# Side-chain swaps in a nanobody against RidA

The target was the enamine deaminase RidA (YjgF/YER057c/UK114 family) from Dielma fastidiosa.

Target sequence: MLKIDRIDSSKGASRIVKYNGIAYFTGHSARPGFKTLKEQTAAVLARYDELFAQHGLKKENIIVMNAYLADIKMIDEFNEVYEAWIDGVYAPAGVAVEAKPMGENNLLELQFNVAYDESEEA

Starting nanobody, numbered sequentially: EVQLVESGGGLVQAGGSLRLFCAASGFISSKSAQAWLRQAPGKRREWVALISASGFKAYADSVKDRFTISRDNAKNTVSLQMNSLKPEDTAIYFCARSGQGEPWLWGQGTQVTVSS

A model of the two together, with the target as the first chain:
């Protein structure tokens, strides 16, 4: 039987699925109250900082980034905030594409895969 | 119980400075994203600044380079240094904490008034 850790599970999704040294995150959008893409990006990245701290994961161990932007022409605004956040860390593999995120007024949905050391699991 | 209490508001002339403080209880400030928001008369509440659990900081364009958000872990407080204040900065300023998947929690707010 495979060892698969499913964290914060609902009927159709888990917030985090950990398997074989990789944590797979569900996508995240900003909570209400953030209007611009820069604000939503900052809020989502701050949420990931909380999740990383909560689950013993490290920003420097991100291996994949998937960004879904409501308007790909705004990619430079996303990059301004994201690159400031990831600064000093080796960049993950990544893609940014245009898609309509779930939820009214969401301009961004962001998903990470993060490596972790199984021997440090507590 | 989680509580956020803002202080440091007041009346200041344009061009002046104020420092706002947000005292947190019932949670550890360094493990949560915290933000400052403001609501001017007749306007919707808007985001001003954010500090993440890792110390990442972001600012609304309208306050960039004038406002600085900071965290003091020993005092479990977040502060907002506001320089070069303009009449447009007049608002009630709220400290907020990430709800970790729930709506953000808000303090009661502190009034900042910038006279011209």
């Amino acid at each position: 039987m495979l060892k698969i850790d499913r964290i914060d599970s609902s009927k159709g999704a888990s917030r985090i699925v950990k398997y074989n040294g990789i944590a797979y995150f569900t996508g995240h959008s900003a909570r209400p109250g953030f209007k611009t893409l820069k604000e939503q990006t900052a809020a989502v990245l701050a949420r990931y900082d909380e999740l990383f701290a909560q689950h013993g994961l490290k920003k420097e161990n991100i291996i994949v980034m998937n960004a879904y932007l409501a308007d790909i022409k705004m990619i430079d605004e996303f990059n301004e905030v994201y690159e400031a956040w990831i600064d000093g860390v080796y960049a993950p593999a990544g893609v940014a594409v245009e898609a309509k995120p779930m939820g009214e007024n969401n301009l961004l949905e962001l998903q990470f895969n993060v490596a972790y050391d199984e021997s440090e699991e507590a | 119980e989680v509580q956020l209490v803002e202080s440091g508001g007041g009346l200041v002339q344009a061009g002046g400075s104020l420092r706002l403080f947000c005292a947190a209880s019932g949670f550890i400030s360094s493990k949560s994203a915290q933000a400052w928001l403001r609501q001017a008369p007749g306007k919707r509440r808007e985001w001003v600044a954010l500090i993440s659990a890792s110390g990442f900081k972001a600012y609304a364009d309208s306050v960039k380079d004038r406002f600085t958000i900071s965290r003091d872990n020993a005092k479990n407080t977040v502060s907002l240094q506001m320089n070069s204040l303009k009449p447009e900065d007049t608002a009630i300023y709220f400290c907020a904490r990430s709800g970790q998947g729930e709506p953000w929690l808000w303090g009661q707010g502190t009034q900042v008034t910038v006279s011209s």

The structures here were modeled rather than measured, so every effect on binding is a prediction.

## Round 1: G101W/E102W

In CDR3, G101 made a backbone hydrogen bond to target R31, which E102 only grazed. Predicted binding was far weaker, and the starting design remained the incumbent. No reliable pose emerged, perhaps because adjacent tryptophans were too bulky for this loop.

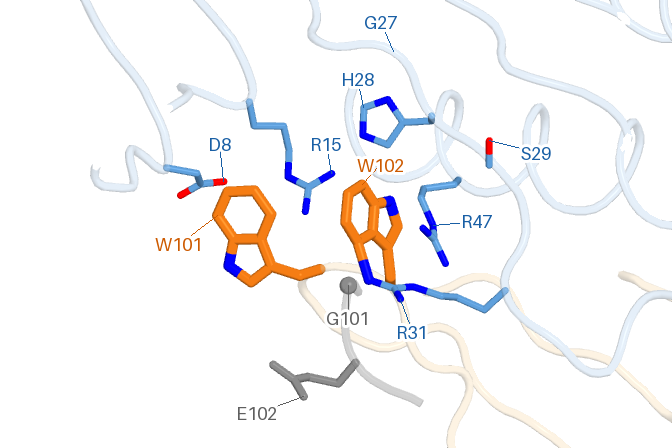
G101W/E102W near target R15, R31 and R47, with old side chains gray, new ones orange and target residues blue. Only one of the repeated predictions is pictured each time, with dashes for its possible hydrogen bonds; the discussion ignores those that don't recur across predictions.

## Round 2: S52A/G101L

S52 in CDR2 lay against target A46 and D49 and hydrogen-bonded to D49, while G101 held target R31 through its backbone. The pair sharply reduced predicted binding and was dropped. The pose was uncertain, but losing the serine hydroxyl or the glycine's flexibility could each have been costly.

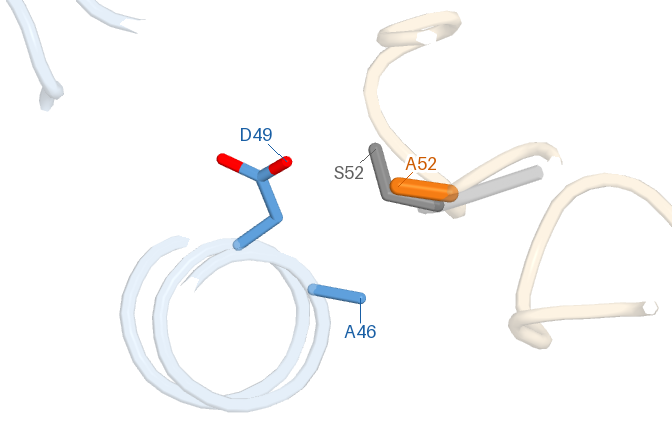
S52A beside target A46 and D49.

## Round 3: S32R/F56L/P103L

F56 in CDR2 rested on target A84 and W85, while S32 skimmed target E50 and P103 skimmed target R31. Predicted binding fell a long way, leaving the incumbent in place. With no dependable pose, the cause was unclear, though leucine offers less surface than an aromatic ring.

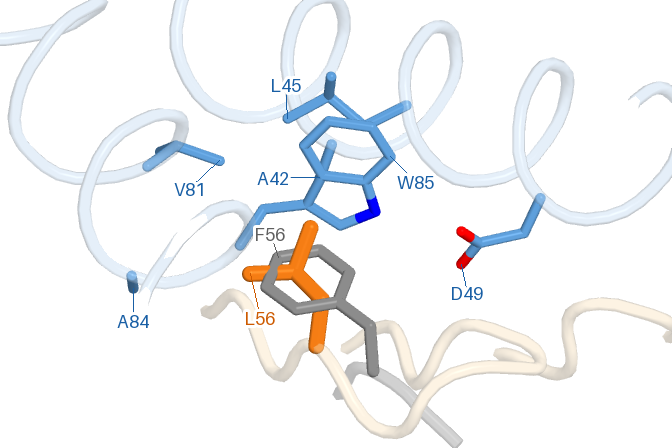
F56L among target L45, V81, A84 and W85.

## Round 4: F56Y/P103W

F56 again began against target A84 and W85, with P103 just reaching target R31. This variant had much weaker predicted binding and was discarded. It found no convincing pose. Tyrosine may have brought a hydroxyl into greasy surroundings, or tryptophan may have disturbed CDR3.

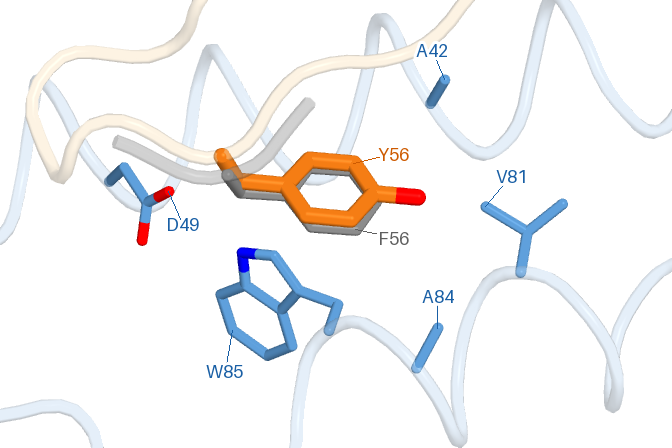
F56Y near target V81, A84 and W85.

## Round 5: A53V/Q100L/W104Y

The binder's A53 contacted target D49 and E50, Q100 brushed target R47 and E50, and W104 leaned on target R31 and F34. Predicted binding was essentially unchanged, so the incumbent stood.

V53 kept both contacts, L100 stayed peripheral, and Y104 retained only target R31. The binder's L50 gained target A42, while S98 lost its hydrogen bond to target E50. Gains and losses may have canceled.

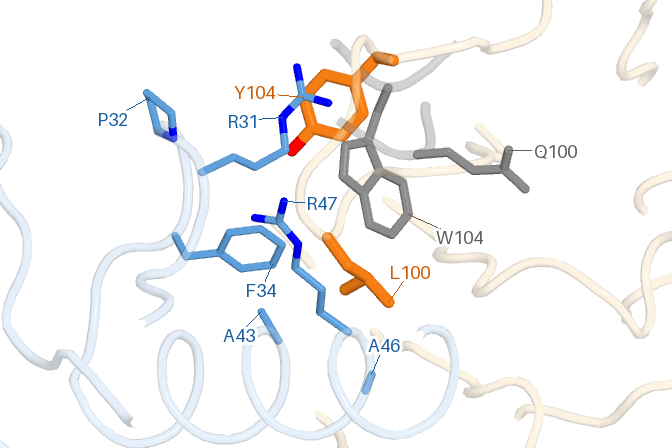
Q100L/W104Y near target R31, F34 and R47, with the old binder laid onto the new pose.

## Round 6: K31F/P103D

K31 in CDR1 made only glancing contact with target E50, as did P103 with target R31. Predicted binding improved, and this became the incumbent.

F31 settled against the target helix at A53 and Q54. D103 itself touched little, but neighboring E102 gained salt bridges to target R15 and R47, while the binder's A33 lost its backbone bond to target E50. Extra packing and a more acidic loop facing arginines were both plausible contributors.

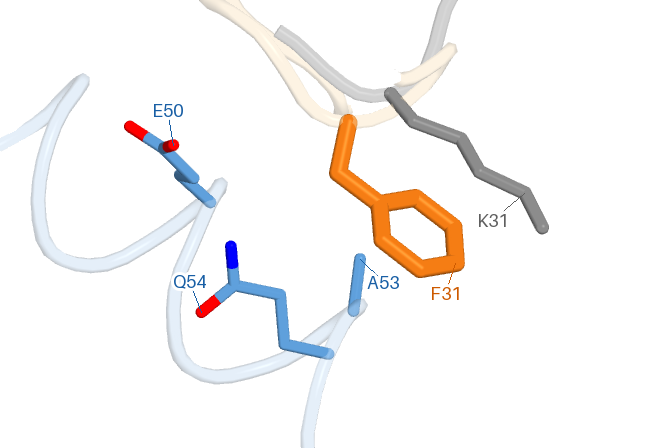
K31F beside target E50, A53 and Q54.

## Round 7: F31L/S54T/F56W

F31 covered target A53 and Q54, S54 hydrogen-bonded to target D49, and F56 met target A84 and W85. The swaps left predicted binding about level and were not kept.

L31 and T54 preserved the old contacts. W56 spread across target A42, L45, V81 and W85, and framework W47 gained a backbone bond to target E39. The contacts did not explain why this brought no net gain.

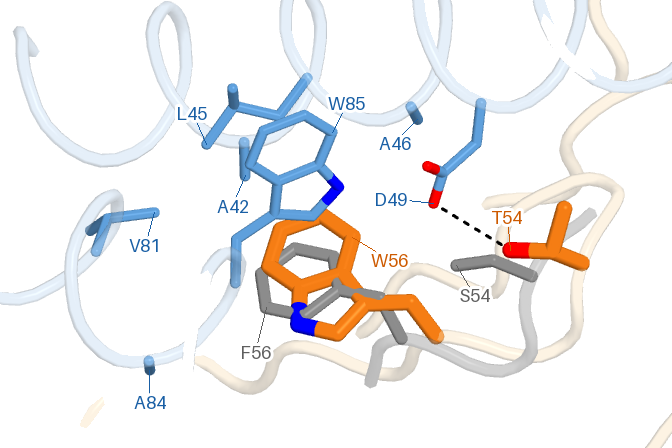
F56W/S54T near target A42, L45, D49, V81 and W85.

## Round 8: F56W/Q100P/E102D

F56 sat against target A84 and W85, Q100 had no lasting contact, and E102 formed salt bridges with target R15 and R47. Predicted binding came out stronger, and the new incumbent carried all three swaps.

W56 again covered target A42, L45, V81 and W85, while P100 stayed clear of the target. D102 formed salt bridges with target R15 and R31 and backbone bonds to R31 and R47. The G99 and D103 backbones also engaged target R47, although G101 released target R31. Since tryptophan had appeared in round 7 without a gain, the reorganized CDR3 probably contributed.

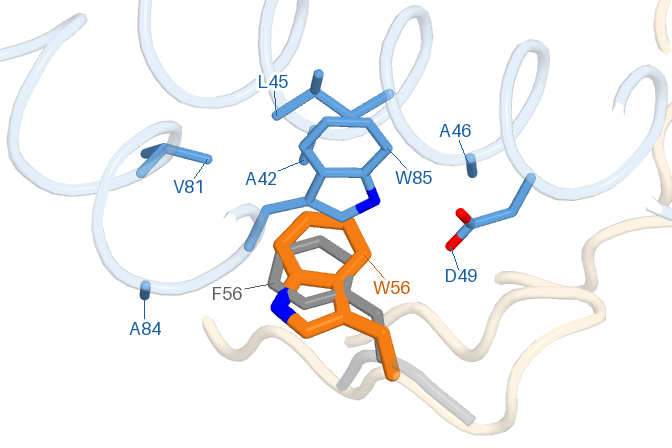
F56W among target A42, L45, V81 and W85.

## Round 9: S52E/D102I

S52 hydrogen-bonded to target D49, and D102 engaged target R15, R31 and R47. Predicted binding was greatly reduced, and neither swap survived. No trustworthy pose was found. Glutamate would probably repel target D49, and isoleucine cannot form salt bridges.

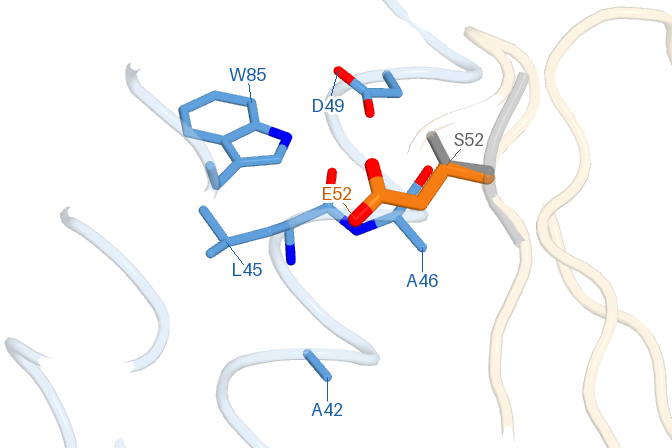
S52E near target A46 and D49, with the variant laid onto the earlier design's pose.

## Round 10: S32G/A53V

S32 lightly touched target E50, and the binder's A53 lay against target D49. The result was weaker predicted binding, so the incumbent held.

G32 remained marginal and V53 added contact with target E50. D102 gained a salt bridge to target R47, but G99 and D103 lost their backbone bonds to it. Glycine may have loosened CDR1, though neither swap was isolated.

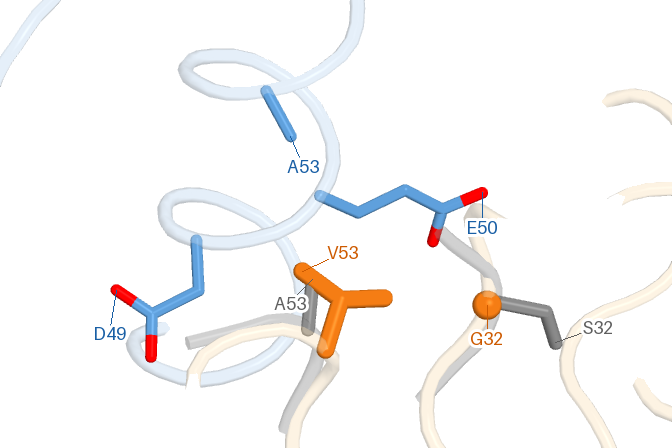
A53V/S32G beside target D49, E50 and A53.

## Round 11: W56V/W104F

W56 spanned target A42, L45, V81 and W85, while W104 contacted target R31, F34 and A43. Predicted binding dropped steeply, and both tryptophans stayed. The variant could not be placed reliably, plausibly because smaller side chains left both patches underfilled.

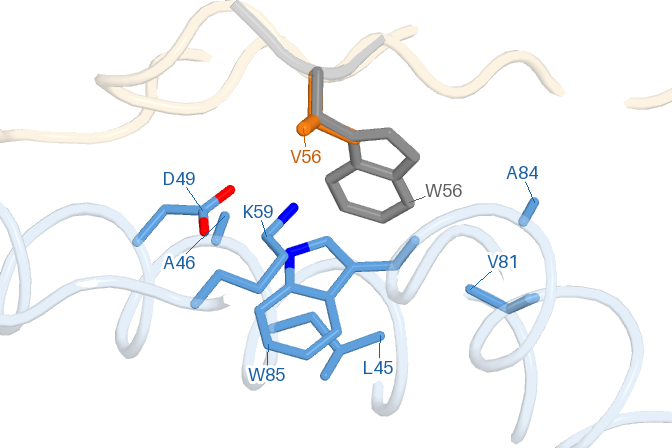
W56V near target L45, V81 and W85, with the variant laid onto the earlier design's pose.

## Round 12: S32G/S52Y/S98D

S32 grazed target E50, while S52 and S98 hydrogen-bonded to target D49 and E50, respectively. Far weaker predicted binding ruled this set out. The pose was unresolved, but tyrosine may have been too large against the helix, and aspartate could have repelled target E50.

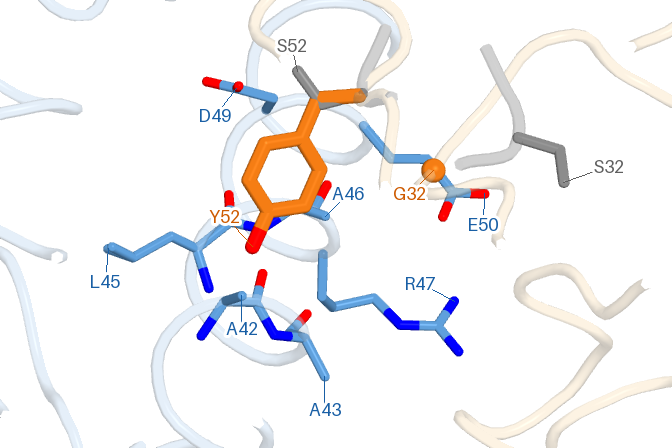
S52Y/S32G near target A46, D49 and E50, with the variant laid onto the earlier design's pose.

## Round 13: F31Y/W56I

F31 rested against target E50, A53 and Q54, and W56 covered the hydrophobic patch around target W85. Predicted binding was heavily reduced, and the incumbent remained. No credible pose formed. Since position 31 had accommodated leucine, the loss of the broad indole ring at 56 seemed the likelier cause.

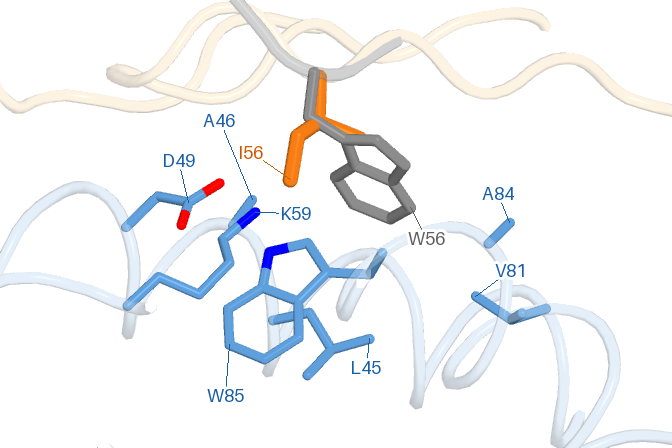
W56I near target L45, V81 and W85, with the variant laid onto the earlier design's pose.

## Round 14: S32A/S54N/S98E

S32 skimmed target E50, S54 hydrogen-bonded to target D49, and S98 did likewise to target E50. Together the swaps made predicted binding much weaker and were rejected.

A32 and N54 kept the old contacts. E98 gained a salt bridge to target R31 but sat close to target E50, and G99 and D103 lost their backbone bonds to target R47. Replacing a hydrogen bond with charge repulsion probably outweighed the new bridge.

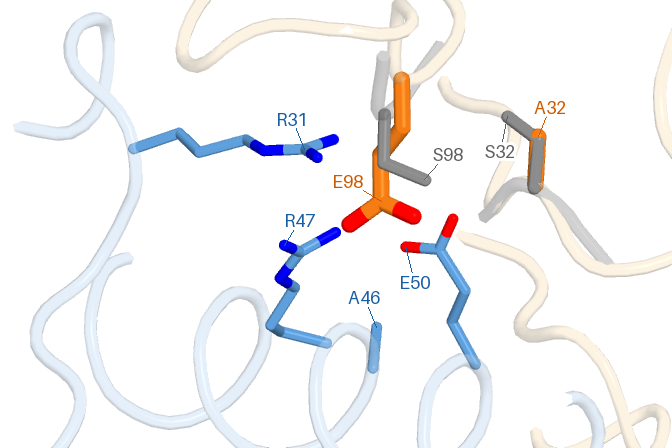
S98E/S32A near target R31, R47 and E50.

## Round 15: F31N/A53V

F31 lay along target E50, A53 and Q54, and the binder's A53 touched target D49. Predicted binding hardly moved, and the incumbent was retained.

N31 hydrogen-bonded to the backbone of target E50, and V53 contacted target D49 and E50. G99 switched from target R47 to R31, while D102 lost its bridge to target R15. The new contacts may have made up for the missing ring.

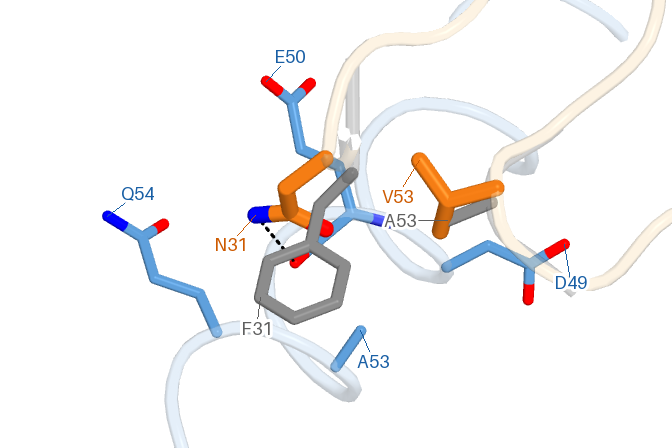
F31N/A53V beside target D49, E50, A53 and Q54.

## Round 16: G101E/D103P/W104Y

G101 and D103 made backbone bonds to target R47, while W104 met target R31, F34 and A43. A large reduction in predicted binding followed, and the set was dropped.

E101 and P103 made no persistent contact, Y104 kept only target F34, and D102 lost its bridge to target R15. Adding an acid evidently did not suffice, perhaps because the loop no longer presented its backbone to the arginines.

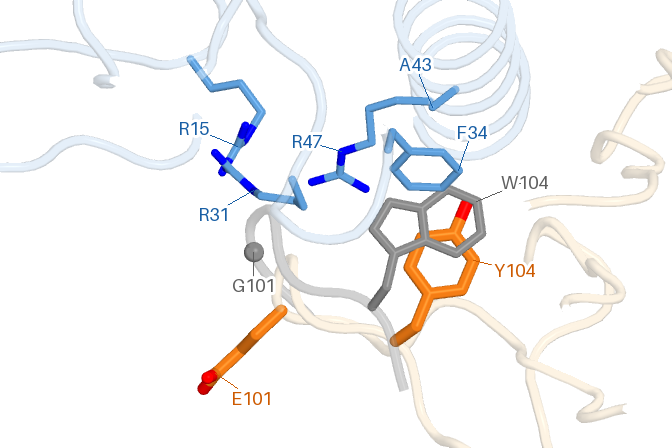
W104Y/G101E near target R15, R31, F34 and R47.

## Round 17: S32R/S54Y/D102T

S32 brushed target E50, S54 hydrogen-bonded to target D49, and D102 engaged target R15, R31 and R47. Predicted binding was reduced, leaving the incumbent as it was.

R32 formed a salt bridge with target E50 but approached the like-charged target R31. Y54 lay against target D49, F52 and A53, bonding to the A53 backbone instead of D49. T102 made only faint contacts, so the lost arginine interactions probably outweighed the additions.

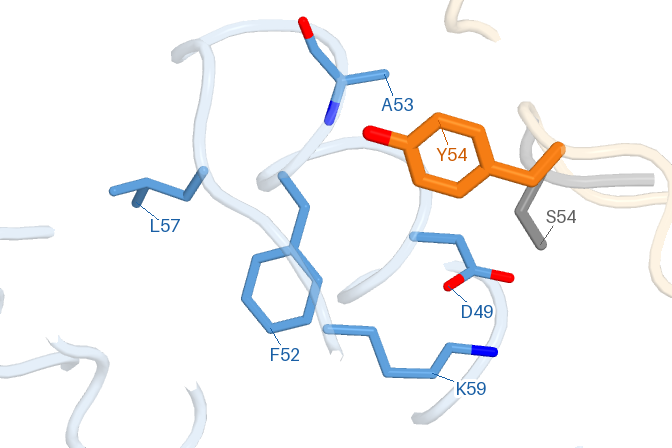
S54Y beside target D49, F52 and A53.

## Round 18: F31N/W56Y/G99Q

F31 contacted target E50, A53 and Q54, W56 filled the patch around target W85, and G99 made a backbone bond to target R47. Predicted binding proved far weaker, and nothing was carried forward.

N31 touched only target A53, Y56 only target W85, and Q99 scarcely reached target R47. Asparagine had been tolerated in round 15, which pointed toward the reduced coverage at 56 or the change at 99.

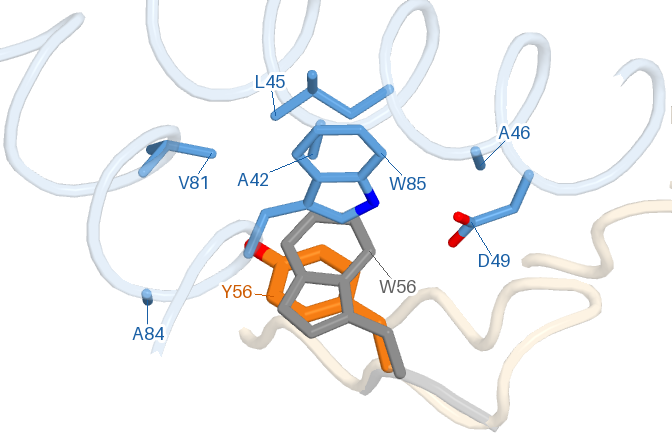
W56Y among target A42, L45, V81 and W85.

## Round 19: A33S/A53V/G99T

A33 grazed target A46 and E50, the binder's A53 contacted target D49, and G99 bonded to target R47 through its backbone. Predicted binding improved, making this the incumbent.

S33 hydrogen-bonded to target E50 through both hydroxyl and backbone, and V53 lay against the same glutamate. The T99 and G101 backbones engaged target R31, although D102 lost its bridge to target R15 and D103 its bond to target R47. Valine had appeared earlier without a gain, so S33 or T99 probably mattered more.

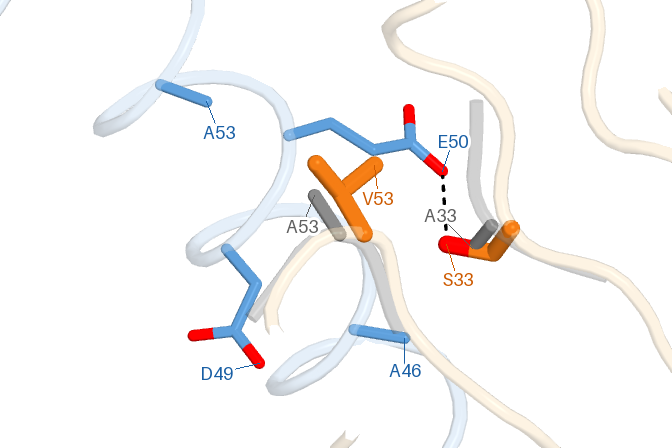
A53V/A33S near target A46, D49 and E50.

## The resulting design

The overall best combined K31F/A33S/A53V/F56W/G99T/Q100P/E102D/P103D. Its modeled interface was confident, and its predicted binding was far stronger than the starting design's.

Final sequence: EVQLVESGGGLVQAGGSLRLFCAASGFISSFSSQAWLRQAPGKRREWVALISVSGWKAYADSVKDRFTISRDNAKNTVSLQMNSLKPEDTAIYFCARSTPGDDWLWGQGTQVTVSS

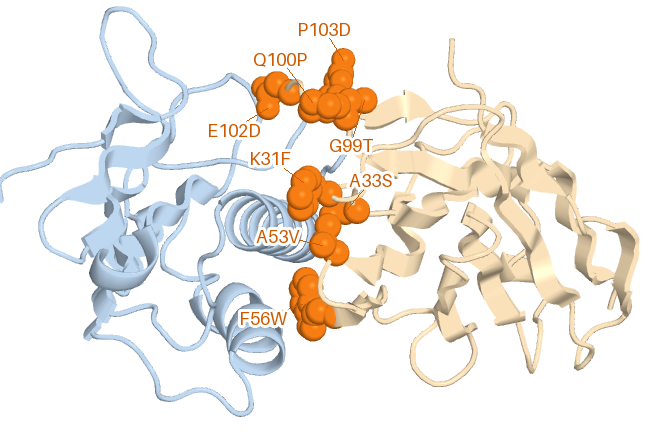
The final complex, with the target pale blue, the binder pale orange and side chains that differ from the start as orange spheres.

## What the predictions favored

Every round combined swaps, so these preferences are inferences. Along the target's acidic helix, the predictions favored small hydrogen-bond donors on the binder: S52 and S54 for target D49, and S33 and S98 for target E50. Threonine was tolerated at 54. Every variant that replaced S52 or put an acid at 98 had much weaker predicted binding.

The hydrophobic patch of target A42, L45, V81 and W85 suited a large aromatic at binder position 56, with tryptophan covering it most fully. Aliphatic residues and tyrosine there appeared only in much poorer designs. Binder W47 and W104 flanked target F34, and framework D61 paired with target K38. Position 31 was more forgiving, with phenylalanine retained and leucine or asparagine tolerated in some combinations.

Target R31 and R47 favored a CDR3 with an acid at 102 and backbone groups available for hydrogen bonding, though the exact pairings shifted. The predictions argued against replacing G101, removing the charge at 102, or crowding the target's D49 and E50 with more negative charge.